The target is a putative methylated DNA-protein cysteine methyltransferase from Moritella.

Target sequence: MNNFDLQVFALVYQVPEGKVATYGDIAKLAGMPSHARQVGKVLSRLPADSKLPWYRIVNSQGKISLQGSRGDYQRQQLAAEGIPLSVHCTISLKTYRM

Starting antibody Fv, numbered sequentially along each chain: VH: QVQLQQSGPRLVRPSQTLSLTCAISGDSVSNTLYQWSWIRQSPSRGLEWLGRTFYDEEWYNDYAVSVKSRITVNPDTSRNQFTLQLNSVTPEDTALYYCARRPRYVLSGEDGFDYWGQGTLVTVSS VL: QSALTQPASVSGSPGQSITISCTGTSSDVEDLDYVSWYQQHPDKAPKVLLYEVNKRPSGVSSRFSGSKSGNTASLTISGLQAEDQADYHCSSDDEDDRTVFGGGTKLTVL

Modelled complex:
Amino acid sequence: MNNFDLQVFALVYQVPEGKVATYGDIAKLAGMPSHARQVGKVLSRLPADSKLPWYRIVNSQGKISLQGSRGDYQRQQLAAEGIPLSVHCTISLKTYRM
Amino acid sequence: QVQLQQSGPRLVRPSQTLSLTCAISGDSVSNTLYQWSWIRQSPSRGLEWLGRTFYDEEWYNDYAVSVKSRITVNPDTSRNQFTLQLNSVTPEDTALYYCARRPRYVLSGEDGFDYWGQGTLVTVSS
Amino acid sequence: QSALTQPASVSGSPGQSITISCTGTSSDVEDLDYVSWYQQHPDKAPKVLLYEVNKRPSGVSSRFSGSKSGNTASLTISGLQAEDQADYHCSSDDEDDRTVFGGGTKLTVL
């Protein structure tokens, strides 16, 4: 686990309940604005039972991008936090972006 | 149906600047889901990624180490295109140049350079 | 040279299976979980065959499959057809999120 991974974890941990951030937001906060793909890679390796709120991270259009059971879990967790999804599985970044 | 259309001169003299343009239809150069790259191909080096531009609240650029001192990639939102400028060219810059689009995220479905321009063979010779 | 090493050429007969390797040779290109493969016919731009090791974009034949073991990714083409004769490139990202391509493999169908 390298320093970038640890920075991503710390930054994701700071995303408040009921709010979201984009992969690009996390990359910029880590001082590496071109690393949105690397943020996604780091978060995709987290164990299924991780305590980090990785589900609060979405793409720059507010869309939930994970597929399969992890994507289902992400949608469920965001709904439980009161963050509505459109019929196209998108979140209002104007309203919910930290 | 995204389409990338390249234009620019095919012959450049050594020490001059190589300039190419990639015009986009069916998408926007400012689409925050994508990055816009220049890639060249030569028999001796194969495919070589040169650099990209992308928009995320502001414009960002990233360049290959091998060319970063000579390259500029510029977006132009009004014309919906992006350009390559490669300064101080030598015959080793002779290659088939492509522009291409790629997602900015690994977790949003398909990945990879999904749309490419038609390619421009640029010869650098004296 | 490229941090991704491919054999220069491979060959096979129609109906056979062939495998093309792509090996990371630098600490900068260690994470092959996100390797992509491209097919390139003469005088054409590359086309995505696989992404994330083994995922096929819509419209790509199931005859193309991928795998990874350690620092080596592999593209397997089963049921080899004449139309598969092309150049094949692997690609990954380095630690600074720059794209790296392998040197390419010319597949000849005999």

All structures and binding outcomes described here are computed predictions, not measurements.

## Trial 1: light D96N

Light D96, in CDR-L3, only grazes target H35. Light D96N is expected to leave affinity for the target intact. The asparagine makes the same faint contact, which suggests that the negative charge here contributes little. The starting design remains the best design so far.

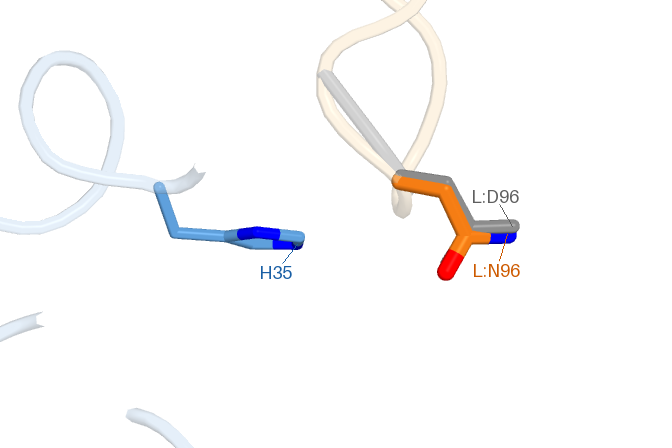
Light D96N beside target H35, with the old side chain in gray, the new one in orange and the target in blue. In every panel, a dashed line is a polar contact in that particular model; the description keeps to bonds found in a majority of the models.

## Trial 2: heavy T32S

Heavy T32, in CDR-H1, hydrogen-bonds to target S60 through both its backbone and its side chain. The prediction for T32S: no change in binding. Serine keeps the side-chain bond, though the backbone bond drops out. A small hydroxyl-bearing residue seems sufficient, with or without the methyl group. Threonine stays.

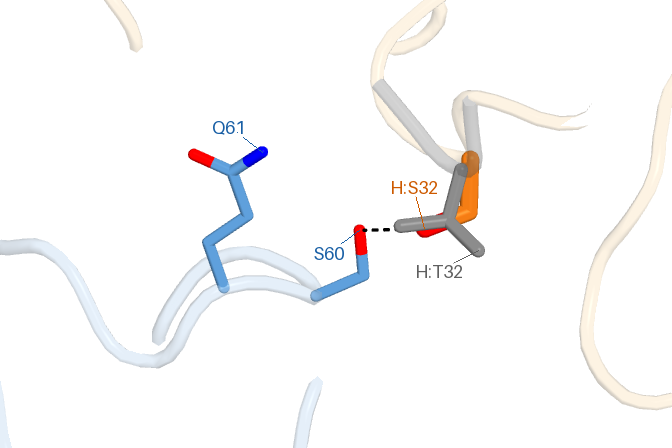
Heavy T32S with target S60 and Q61.

## Trial 3: heavy F54R

The ring of heavy F54, in CDR-H2, rests against S34 in a target loop. Here F54R sharply lowers predicted binding and is set aside. The variant cannot be placed reliably on the target, so its contacts are unknown. A flexible, charged side chain may be a poor replacement for a flat ring against this loop.

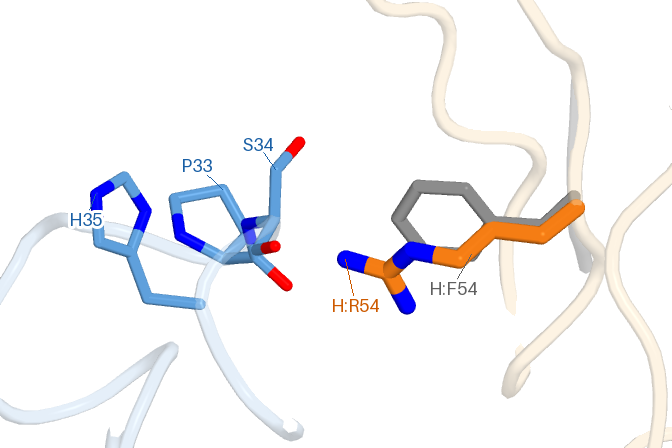
Heavy F54R laid onto the earlier design's pose, with target P33, S34 and H35.

## Trial 4: light D97G

Light D97, in CDR-L3, lies against R37 and Q38 on a target helix. Once D97G is introduced, the modelled interaction weakens. Glycine only brushes target H35 and Q38. Removing the side chain altogether probably costs packing and may loosen the loop. The substitution is not kept.

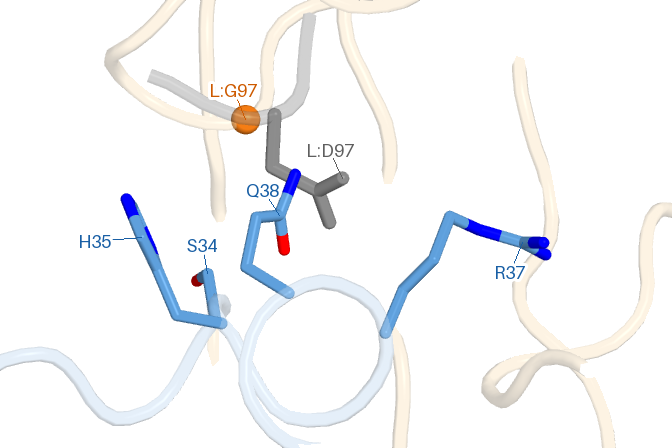
Light D97G with target S34, H35, R37 and Q38.

## Trial 5: light D94T

Light D94, in CDR-L3, uses its backbone to hydrogen-bond to target Q38. The prediction places D94T level with the best design so far. Threonine keeps that bond, which plausibly depends little on the side chain. Elsewhere, heavy R52 gains a hydrogen bond to the backbone of target S34, while heavy Y60 loses its packing against target K28 and light E95 its backbone bond to target H35. Aspartate stays.

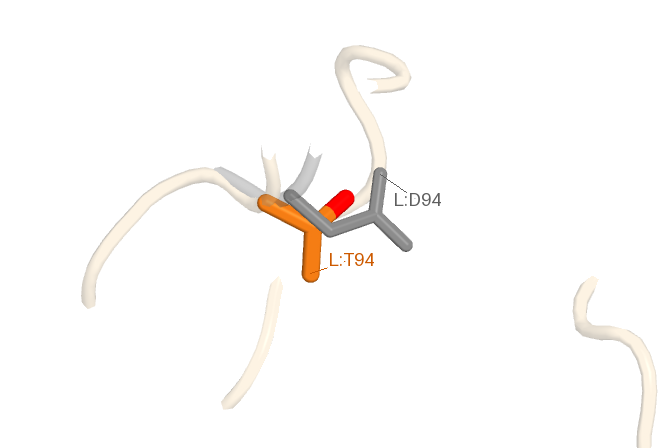
Light D94T, with no target residue close enough to be drawn.

## Trial 6: light D31W

Light D31, in CDR-L1, forms a salt bridge with target R45. Per the model, D31W probably does not alter affinity for the target. Tryptophan finds no lasting contact, but neighboring light E30 takes over the bridge to target R45, which may explain the tolerance. The substitution is not carried forward.

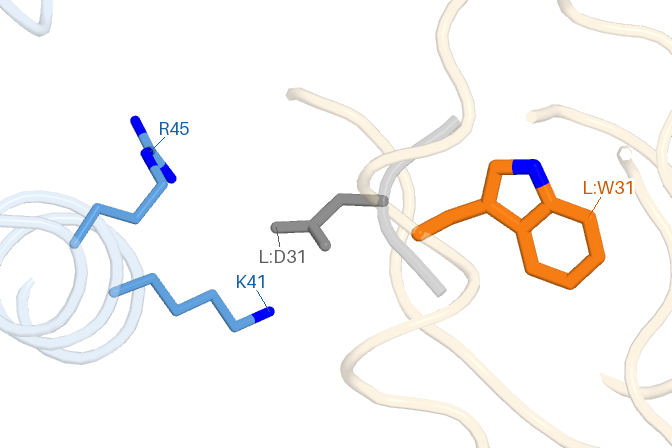
Light D31W with target K41 and R45.

## Trial 7: heavy P103V

The backbone of heavy P103, in CDR-H3, hydrogen-bonds to target R37. P103V is expected to leave affinity about where it is. Valine preserves the bond, so the proline ring appears dispensable. Heavy Y60, light D31 and light E95 lose their respective contacts with target K28, R45 and H35 at no evident cost. Proline stays.

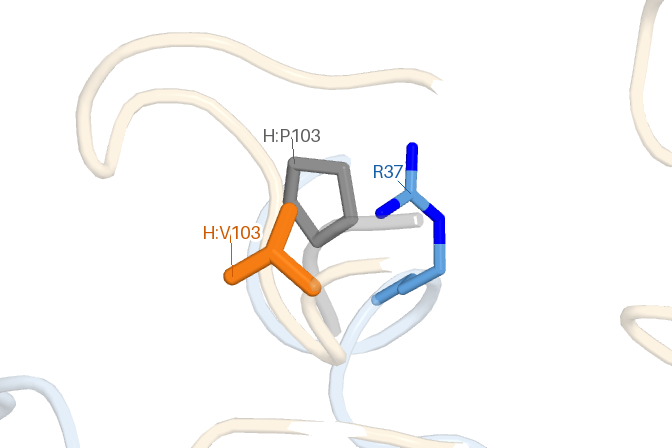
Heavy P103V with target R37.

## Trial 8: light Y34R

Light Y34, in CDR-L1, leans on target K41 and hydrogen-bonds to target S44. The prediction for Y34R: a worse binder. Arginine loses both contacts and brings a positive charge close to target R37. Light D31 gains a salt bridge to target K41, but heavy V106 no longer packs against target G40 and K41, nor heavy D56 against target K28. Repulsion and lost packing along this basic helix are the likely causes. Tyrosine is retained.

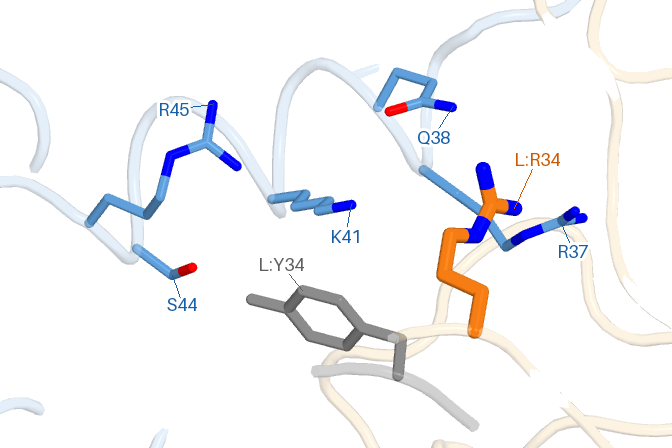
Light Y34R with target R37, Q38, K41, S44 and R45.

## Trial 9: heavy T32H

This trial returns to heavy T32 and its backbone and side-chain hydrogen bonds to target S60. Here T32H greatly lowers predicted binding. Histidine sits against target S60 without either bond. Heavy Y60 also loses its packing with target K28, and heavy E57 moves away from the like-charged target D25. Since serine is tolerated, the site probably needs a small residue with a well-placed hydroxyl. Threonine again stays.

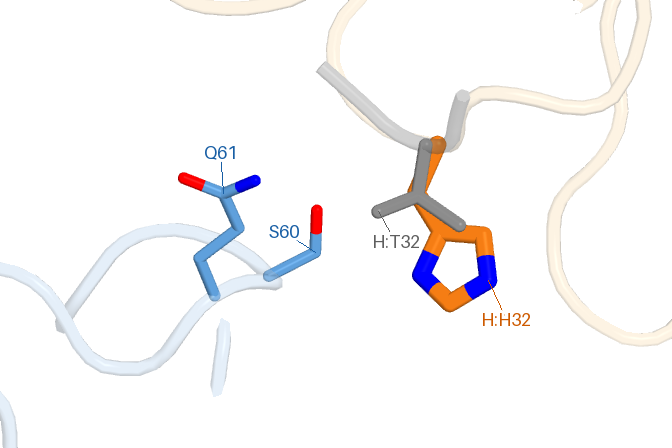
Heavy T32H with target S60 and Q61.

## Trial 10: heavy Y105F

Heavy Y105, in CDR-H3, nestles among target Y23, A36, N59 and S60, and hydrogen-bonds to the backbone and side chain of that serine. Once Y105F is introduced, the modelled interaction persists at about the same strength. Phenylalanine keeps the packing and gives up the hydrogen bonds, suggesting that the ring matters more than the hydroxyl. The design keeps tyrosine.

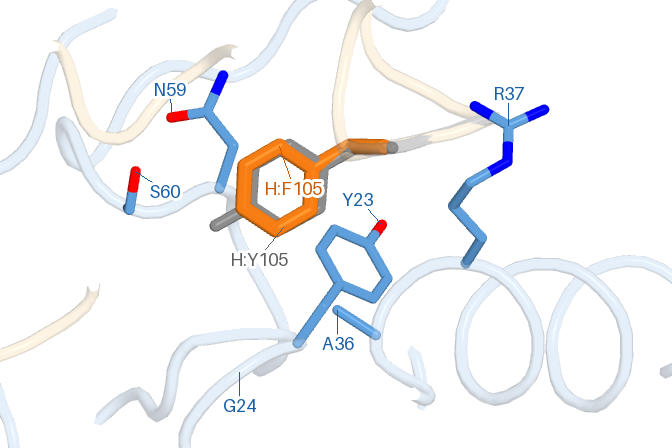
Heavy Y105F with target Y23, A36, N59 and S60 among the residues drawn.

## Trial 11: heavy Q35E

Heavy Q35, in CDR-H1, is only just in contact with target R37. The prediction places Q35E above the best design so far, and it is carried forward. Glutamate is likewise at the edge of contact with that arginine. Heavy S108 gains a hydrogen bond to target N59, while heavy L33, heavy E57 and light E95 lose their respective contacts with target N59, R97 and H35. These shifts do not clearly explain the gain, though longer-range attraction to target R37 may contribute.

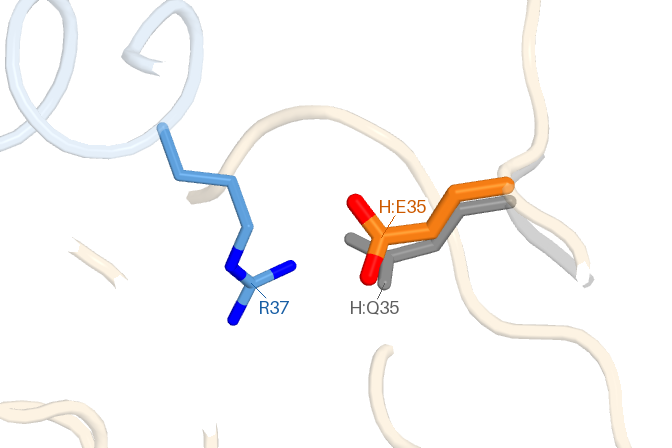
Heavy Q35E with target R37.

## Trial 12: light D93K

Light D93, in CDR-L3, forms salt bridges with target R37 and K41. Per the model, D93K probably lowers affinity by a wide margin. No dependable binding arrangement emerges for the variant. Reversing the charge presumably turns attraction to the basic helix into repulsion. The design with heavy Q35E alone stands.

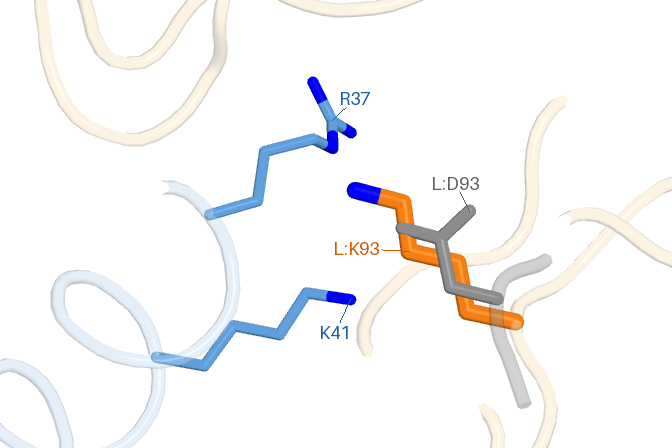
Light D93K laid onto the earlier design's pose, with target R37 and K41.

## Trial 13: heavy R102E

Heavy R102, in CDR-H3, lies against target R37 although both are positive. R102E is expected to lower affinity severely and is discarded. The predicted complex is too uncertain for its contacts to explain why. The arginine may support the loop's shape or balance nearby acidic residues in the antibody, so neighboring like charges are not necessarily a defect.

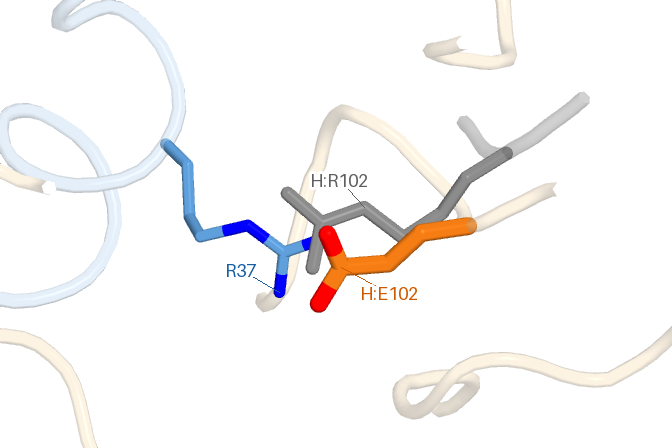
Heavy R102E with target R37.

## Trial 14: light D97A

In the best design so far, light D97 packs against target R37 and Q38, hydrogen-bonds to the latter's backbone and forms a salt bridge with target K41. The prediction for D97A: a better binder. Alanine settles against target S34 and H35 instead. Light E30 picks up a bridge to target K41 and heavy E57 regains its bridge to target R97, while heavy S108 loses its bond to target N59.

A methyl group may offer a compact fit and a backbone restraint that glycine lacks, although glycine was tried without heavy Q35E. Light D97A is carried forward.

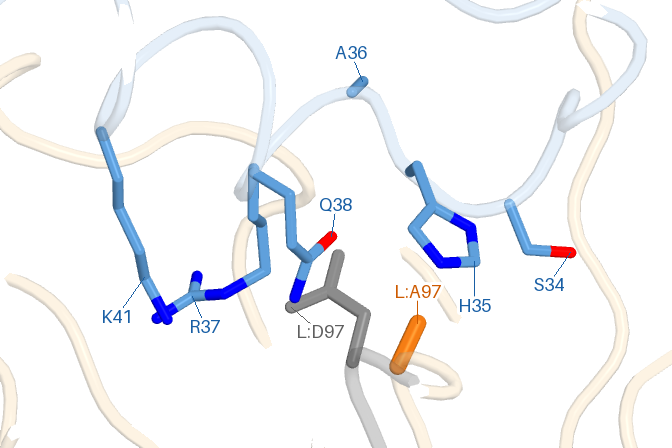
Light D97A with target S34, H35, A36, R37, Q38 and K41.

## Trial 15: heavy L107R

Heavy L107, in CDR-H3, touches target L66 and hydrogen-bonds through its backbone to target S65. Here L107R keeps predicted binding steady. Arginine trades those contacts for packing against target S44 and comes near the positive target R70. The position may be open enough to let quite different side chains find room. Leucine stays.

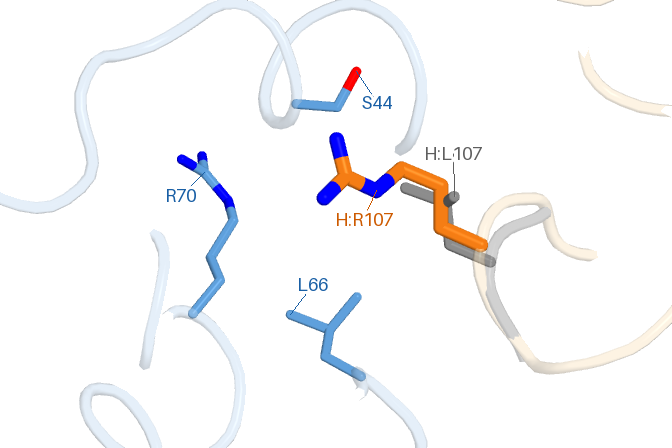
Heavy L107R with target S44, L66 and R70.

## Trial 16: heavy L33N

Heavy L33, in CDR-H1, rests on target Q61. Once L33N is introduced, the modelled interaction weakens. Yet asparagine keeps that packing and adds hydrogen bonds to target S60 and Q61, and heavy L107 gains contact with target S44. The contacts alone do not account for the decline. Perhaps the new bonds fail to repay the cost of stripping water from an amide. Leucine is retained.

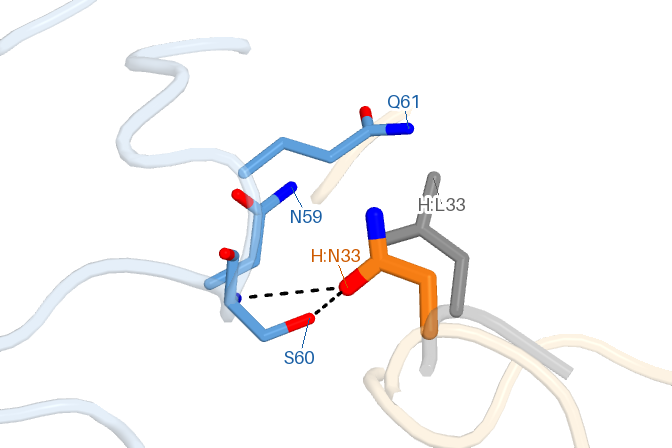
Heavy L33N with target N59, S60 and Q61.

## Trial 17: heavy S108Q

Heavy S108, in CDR-H3, makes only glancing contact with target S65. The prediction places S108Q above the best design so far, and it is kept. Glutamine hydrogen-bonds to target Y23 and packs against target S65. Heavy Y105 gains a backbone bond to target R37, while heavy L107 loses its packing with target L66. The longer polar side chain probably spans a gap that serine cannot.

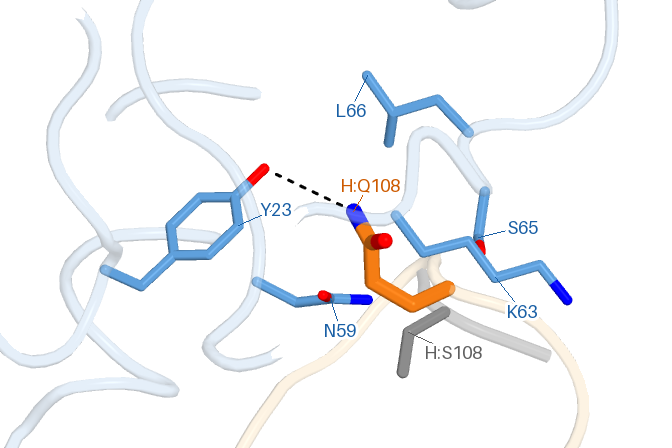
Heavy S108Q with target Y23, N59, K63, S65 and L66.

## The final design

The best design overall combines heavy Q35E+S108Q with light D97A. It is predicted to bind far better than the starting design, and its interface is modelled with confidence.

Final sequence: VH: QVQLQQSGPRLVRPSQTLSLTCAISGDSVSNTLYEWSWIRQSPSRGLEWLGRTFYDEEWYNDYAVSVKSRITVNPDTSRNQFTLQLNSVTPEDTALYYCARRPRYVLQGEDGFDYWGQGTLVTVSS VL: QSALTQPASVSGSPGQSITISCTGTSSDVEDLDYVSWYQQHPDKAPKVLLYEVNKRPSGVSSRFSGSKSGNTASLTISGLQAEDQADYHCSSDDEDARTVFGGGTKLTVL

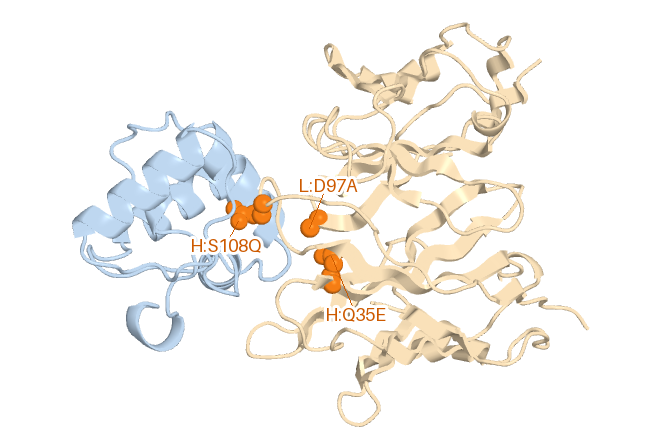
The whole final complex, with the target in pale blue, the binder in pale orange and the side chains that differ from the start as orange spheres.

## What this target wants

The predictions favor acidic residues and close packing around the target helix bearing R37, K41 and R45. In the final design, light D93 and heavy D111 pair with target R37, with heavy E35 nearby. Light E30 pairs with target K41, and the more replaceable light D31 with target R45. Light Y34 and heavy V106 supply the packing. Positive substitutions at light 34 and 93 are disfavored, but charge matching has limits: arginine at heavy 102 fares far better than glutamate.

Along the target loop from P33 to H35, the predictions favor aromatic phenylalanine over arginine at heavy 54, and compact alanine over aspartate or glycine at light 97. Heavy D56 and E57 form salt bridges with target K28 and R97, though no trial tests them.

Around target N59 to Q61, the favored side chains are a small hydroxyl-bearing one at heavy 32, hydrophobic leucine at heavy 33 and an aromatic ring, with or without a hydroxyl, at heavy 105. Histidine at heavy 32 and asparagine at heavy 33 are best avoided. At heavy 108, the predictions favor glutamine, long enough to reach target Y23.

Light 31, 94 and 96 and heavy 103 and 107 each tolerate the one substitution tried. Extra hydrogen bonds and salt bridges do not by themselves signal better predicted binding, so each is best weighed against the size and fit of the side chain that makes it.